Engineer: The target is a bacterial carrier domain-containing protein, possibly just one domain of it. The site is a helical face and the loop beside it, and the binder is a nanobody.

Target sequence: MEMTDASRKVLNIFESVTSNTGLTGEMKLKEIIQDSLSLMKIIVAIENEFNIFLDDIDFIALYNLDIQGFIHYAKIR

Starting nanobody: QVQLVESGGGVVQPGRSLRLSCAASGSTSNIIIMGWYRQAPGKQRELVASISVSDGDTNYADSVKGRFTISRDNSKNTMYLQMNSLKPEDTAVYYCYAFVKPFRGGILTRFTRYWGQGTQVTVSS

Analyst: Every structure and binding outcome here is predicted, and none is measured. Numbering runs sequentially along each chain, without an antibody scheme. Initially, the nanobody's CDR1 rests on target M40 and V44, CDR2 meets K41, the framework covers F53, and CDR3 runs alongside I57 and F59.

Engineer: Nanobody G105, in CDR3, has no stable target contact. Does G105A strengthen or weaken the complex?

Analyst: Neither, by prediction. Alanine makes no lasting contact either, so its methyl group probably has nothing to bury against. The starting design remains the baseline.

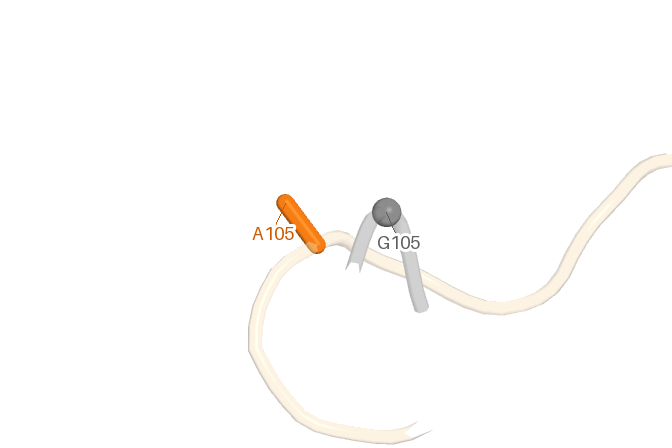
G105A, with no target residue near enough to draw; close-ups show old side chains in gray, new ones in orange and target residues in blue. Only one of the repeated predictions is pictured each time, with dashes for its possible hydrogen bonds; the discussion ignores those that don't recur across predictions.

Engineer: In CDR3, T109 shares a backbone hydrogen bond with target F59 and touches I60, while R113 forms salt bridges with target E47 and D55. Is the T109F, R113S mutant the better binder?

Analyst: No, it is predicted to be far worse, with no reliable placement on the target. Serine cannot make those salt bridges, and phenylalanine may crowd the backbone pairing, but their effects cannot be separated.

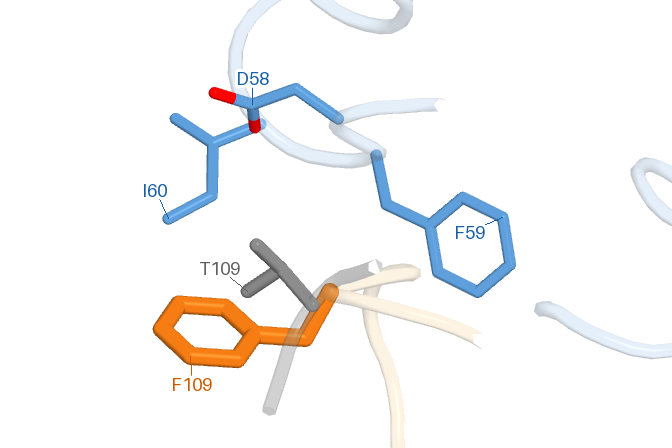
T109F, laid onto the earlier design's pose, beside target D58, F59 and I60.

Engineer: S50 in CDR2 grazes target V44 and N48, and R110 in CDR3 grazes D56 and I57. Is binding enhanced by S50T with R110V?

Analyst: No, predicted binding is diminished, and the docking is uncertain. Such light contacts don't explain the loss or single out either mutation.

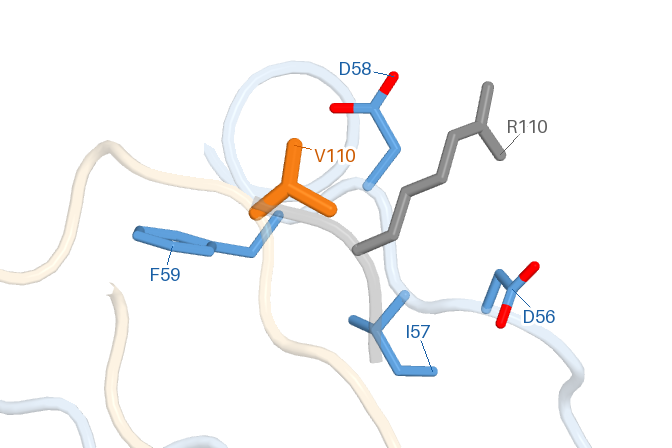
R110V near target D56, I57, D58 and F59.

Engineer: The nanobody's own D55, in CDR2, forms a salt bridge with target K41. What consequence does D55S have?

Analyst: Predicted binding becomes weaker, and no dependable pose emerges. Serine is short and neutral, so the lost charge pairing is the likely cause.

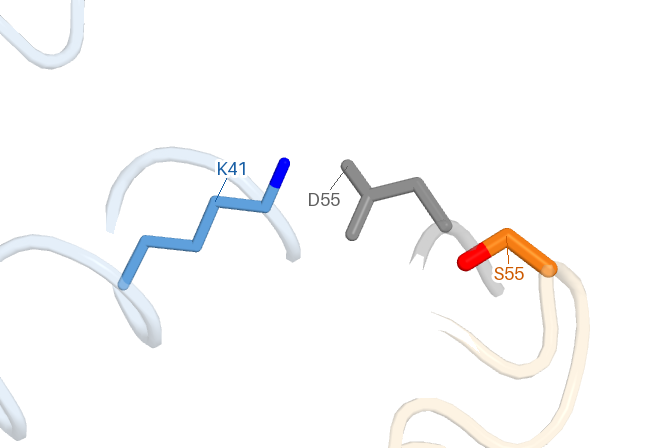
Nanobody D55S beside target K41.

Engineer: F111 in CDR3 lies against target M40 and F59 and hydrogen-bonds to I57, backbone to backbone. Would F111R be preferred over the baseline?

Analyst: No, neither is predicted to bind better. Arginine holds no stable contact, and the interface shifts. Nanobody I32 gains target S36, I33 trades V44 for L37, and Y37 hydrogen-bonds to E47, while nanobody L47 loses target E47 and N51. The rearrangement may offset the missing ring. The baseline stays.

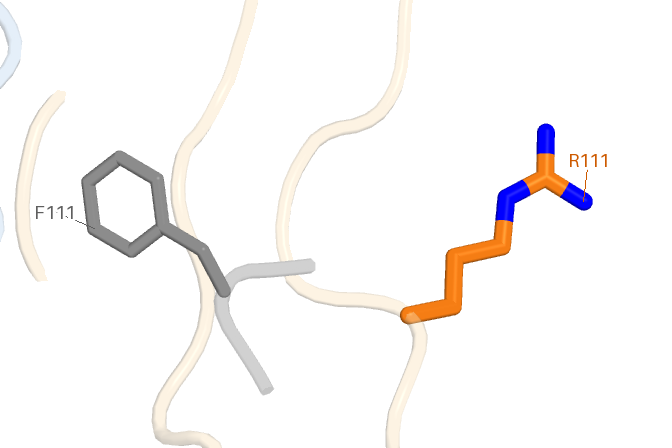
F111R, with the old binder laid onto the new pose and no target residue near enough to draw.

Engineer: I32 in CDR1 touches target M40, and R113 has its salt bridges. Is the I32F, R113F mutant worse than the baseline?

Analyst: Yes, far worse by prediction, with no trustworthy pose. This is another mutant without the arginine, which casts suspicion on the lost charge, though the bulkier ring at 32 could contribute.

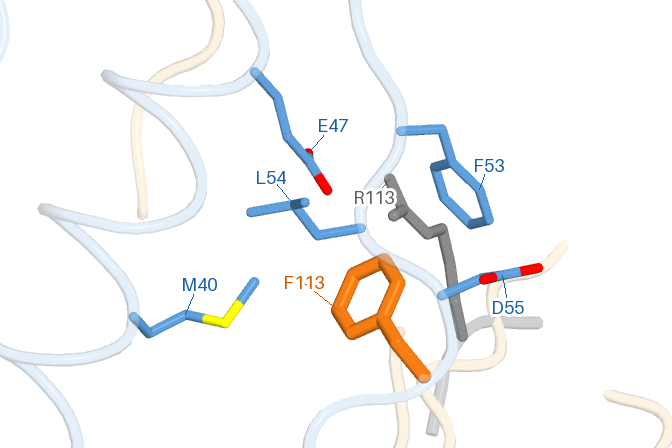
R113F among target M40, E47, F53, L54 and D55.

Engineer: F99 in CDR3 contacts target M40 and V44, and F111 contacts M40, I57 and F59. Does F99W with F111L strengthen or weaken the complex?

Analyst: It strengthens the predicted complex and becomes the baseline. W99 keeps M40 but not V44, and L111 keeps M40 and F59 without the backbone bond to I57. Tryptophan's broader ring may cover the methionine better, although this pair alone cannot assign credit.

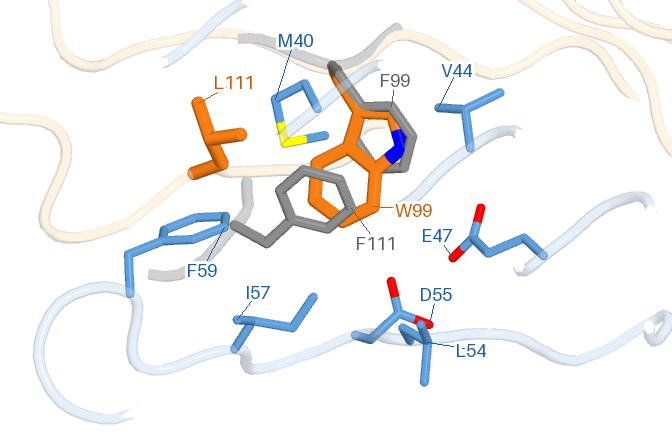
F99W and F111L around target M40, V44, I57 and F59.

Engineer: Nanobody D55 pairs with target K41, and L108 in CDR3 leans on S36 and F59. Is the D55Q, L108R mutant the better binder?

Analyst: No, it is predicted worse. Q55 touches target L37 and hydrogen-bonds to K41, while R108 only brushes I60. A salt bridge and some nonpolar packing disappear together, and either could matter.

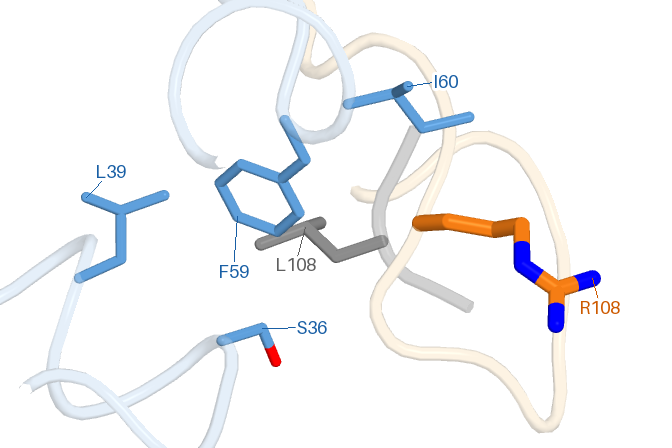
L108R near target S36, L39, F59 and I60.

Engineer: Nanobody W99 rests on target M40. Is binding enhanced by W99D?

Analyst: No, predicted binding is greatly diminished, and the mutant has no convincing pose. A small charged group is probably a poor substitute for a large ring against methionine.

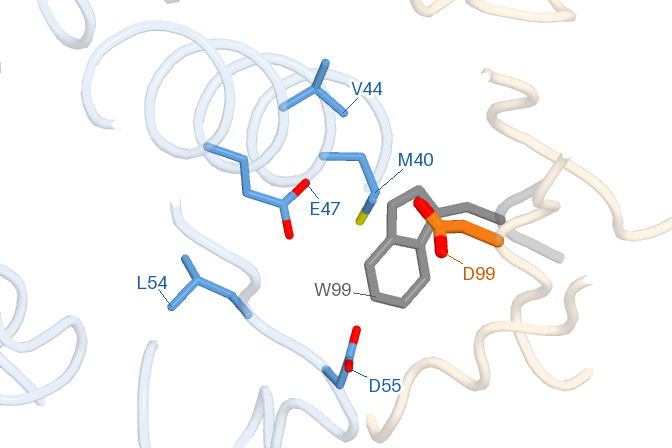
W99D near target M40, V44 and E47.

Engineer: Nanobody S50 skims target V44 and N48, R110 now skims F59, and R113 pairs with target E47 and D55. What follows from S50D, R110I and R113E together?

Analyst: Predicted binding becomes far weaker, with no reliable docking. Glutamate at 113 would face acidic residues, so repulsion is plausible, but the other mutations may share the blame.

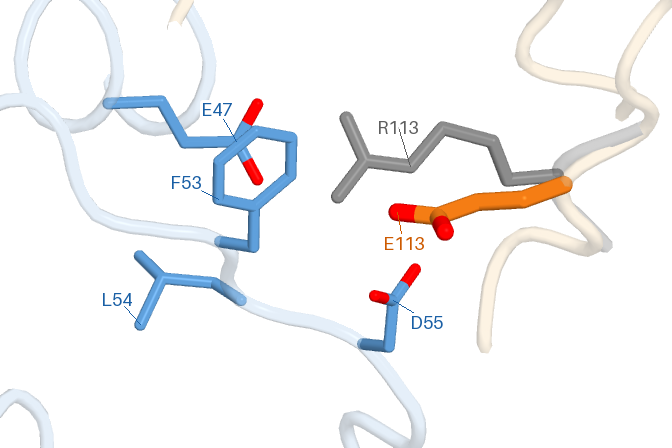
R113E, laid onto the earlier design's pose, near target E47, F53, L54 and D55.

Engineer: S52 in CDR2 makes only glancing contact with target L37 and K41. Would S52V be preferred over the baseline?

Analyst: Yes, it is expected to bind better and is carried forward. Valine settles against K41, although nanobody D57 loses its salt bridge to that residue. Lysine has a long hydrocarbon stem, which probably suits a small nonpolar neighbor.

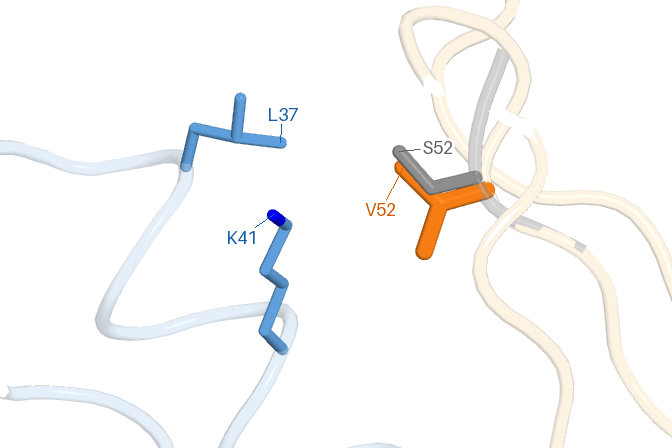
S52V beside target L37 and K41.

Engineer: Nanobody L111 touches target M40 and F59. Is L111F, a return to the original residue, worse than the baseline?

Analyst: No, it is predicted better and becomes the baseline. The ring contacts target S36, M40, I57 and F59, the backbone bond to I57 returns, and nanobody Y60 gains a backbone hydrogen bond to target N48. Phenylalanine seems to fill this space more fully than leucine, suggesting that the earlier pair's gain comes from F99W.

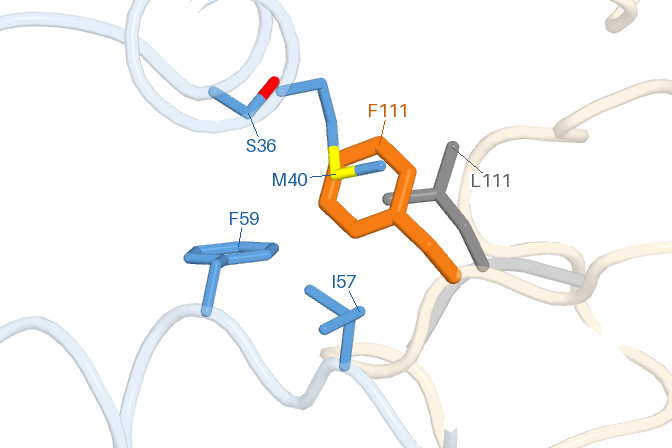
L111F among target S36, M40, I57 and F59.

Engineer: Nanobody R113 still bridges target E47 and D55. Does R113W alone strengthen or weaken the complex?

Analyst: It weakens it greatly in the prediction, leaving no credible pose. This isolates the position. Like serine, phenylalanine and glutamate, tryptophan lacks the positive charge that this acidic patch appears to need.

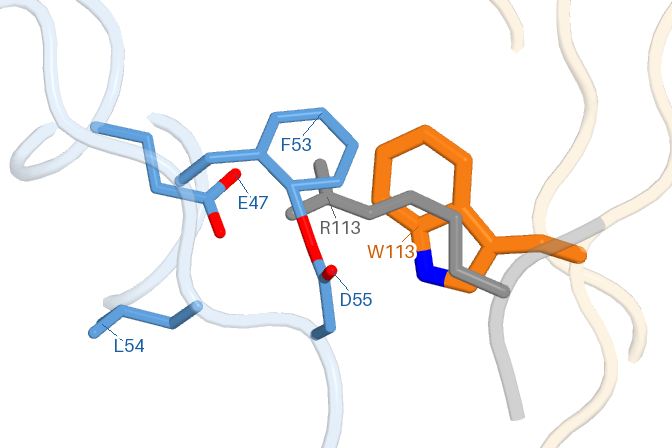
R113W near target E47, F53, L54 and D55.

Engineer: P102 in CDR3 sits against target F59. Is P102T the better binder?

Analyst: No, it is predicted comparable, so proline stays. Threonine has no lasting contact, but nanobody R110 gains packing and a salt bridge with target D58. R113 swaps its salt bridge with target D55 for a backbone bond, and nanobody N59 leaves target N48. These changes may cancel out.

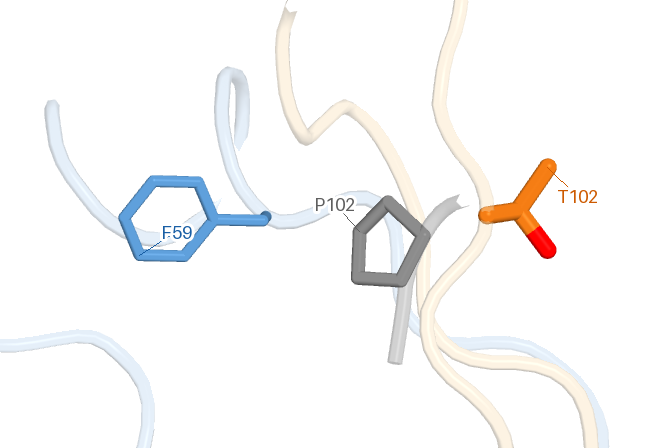
P102T beside target F59.

Engineer: Nanobody V52 lies along target K41. Is binding enhanced by V52D?

Analyst: No, predicted binding is greatly diminished. Aspartate still touches K41 and even forms a salt bridge with it, while nanobody Y60 loses its bond to target N48. Stripping water from a carboxylate near nanobody D55 and D57 may cost more than the bridge repays.

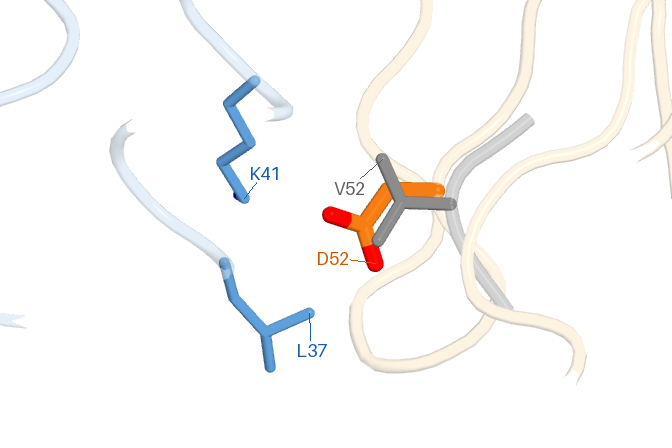
V52D beside target L37 and K41.

Engineer: Nanobody W99 now contacts target M40 and I57. What consequence does W99T have?

Analyst: Predicted binding becomes far weaker. Threonine makes no stable contact, and nanobody I33, F111 and W115 lose target M40, S36 and F53, respectively. Nanobody N59 gains target V44 and R113 gains F53, apparently without compensating. The large ring may help seat the surrounding interface.

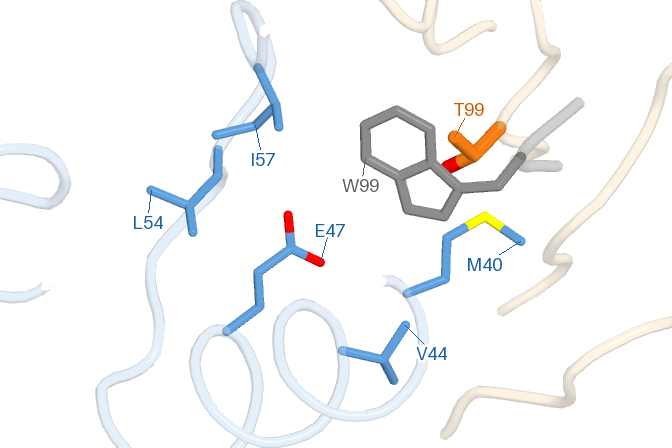
W99T near target M40, V44 and I57.

Engineer: Neither V53 in CDR2 nor V100 in CDR3 holds a target contact. Would V53T with V100L be preferred over the baseline?

Analyst: No, the predictions probably favor the baseline, though with some doubt. Neither new residue engages the target. Nanobody R110 gains packing and a salt bridge with target D58, and Y60 loses its bond to N48. These contacts don't clearly explain the result.

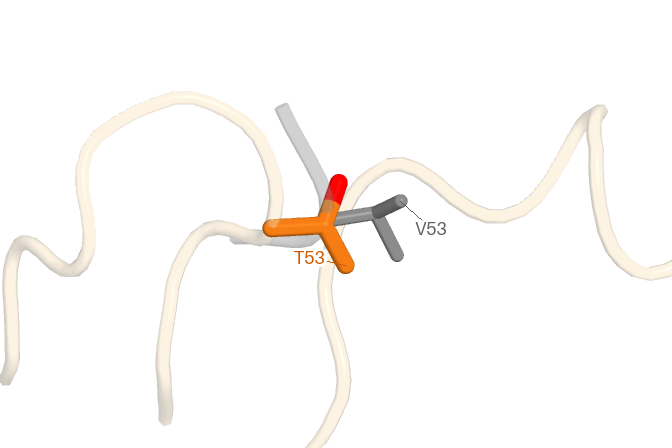
V53T, with no target residue near enough to draw.

Engineer: With W99 again starting against target M40 and I57, is W99I worse than the baseline?

Analyst: Yes, it is predicted far worse. Isoleucine keeps M40 but misses I57. Nanobody S50 gains a hydrogen bond to target N48 as Y60 loses its own. Being nonpolar seems insufficient here; together with aspartate and threonine, this points to a need for a broad aromatic surface.

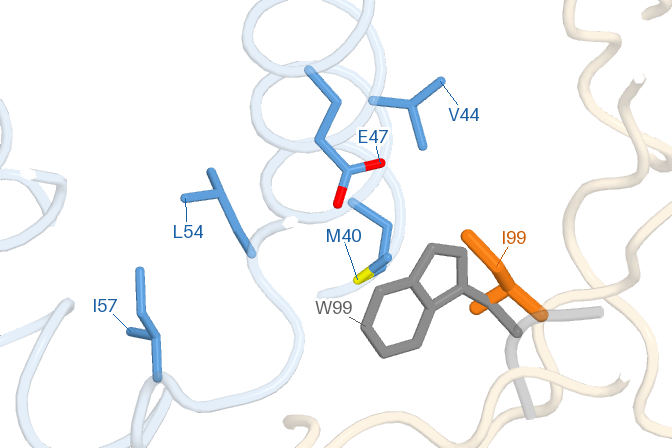
W99I near target M40, V44 and I57.

Engineer: In CDR3, K101 has no stable contact, P102 touches target F59, and R110 now forms a salt bridge with target D56. Do K101G, P102H and R110Y together strengthen or weaken the complex?

Analyst: They strengthen the predicted complex and are kept. G101 and H102 hold no contact, while Y110 hydrogen-bonds to target D56 and lies across D56, I57 and D58. Nanobody L108 gains a backbone bond to target S36 and T112 reaches D56, though F111 loses F59 and R113 loses its bridge to target D55. Tyrosine's ring and hydroxyl may suit this loop, but the other mutations could reshape CDR3, so none earns sole credit.

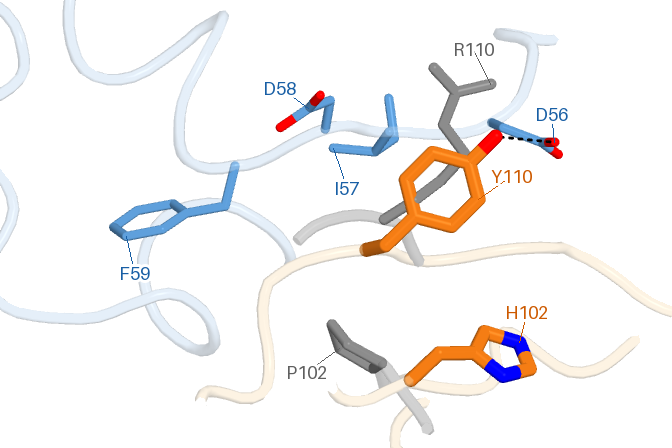
R110Y and P102H near target D56, I57, D58 and F59.

Engineer: Which design is best overall?

Analyst: That last mutant, carrying S52V, F99W, K101G, P102H and R110Y. It has a confidently modelled interface and is predicted to bind far better than the start.

Final nanobody: QVQLVESGGGVVQPGRSLRLSCAASGSTSNIIIMGWYRQAPGKQRELVASIVVSDGDTNYADSVKGRFTISRDNSKNTMYLQMNSLKPEDTAVYYCYAWVGHFRGGILTYFTRYWGQGTQVTVSS

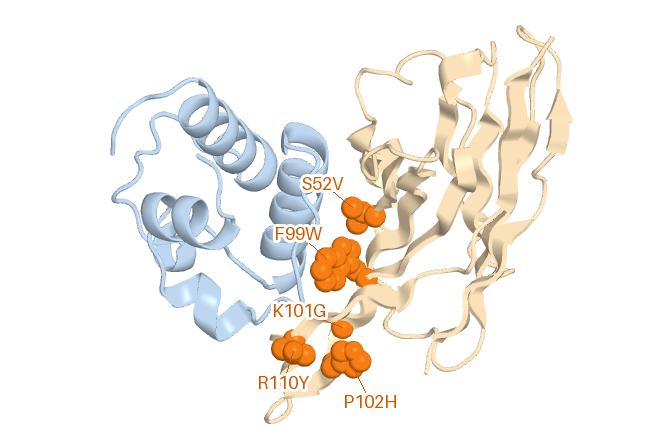
The whole final complex, with the target pale blue, the binder pale orange and side chains that differ from the start as orange spheres.

Engineer: What does this target want from a binder?

Analyst: The predictions favor aromatic cover over target M40 and I57, with tryptophan at nanobody position 99 and phenylalanine rather than leucine at 111, though arginine there is tolerated in the starting design. They favor arginine at 113 facing target E47. Target K41 appears to suit valine at nanobody 52 and aspartate at 55. Tyrosine at 110 fits along target D56 to D58, with support only as part of a combination.

The final model also retains CDR1 isoleucines on the target's helix, framework packing around target F53, and backbone pairing of nanobody T109 and F111 with target F59 and I57. The predictions argue against small or nonaromatic residues at nanobody 99, replacing the arginine at 113, neutralizing 55, and putting aspartate at 52, even though it forms a salt bridge.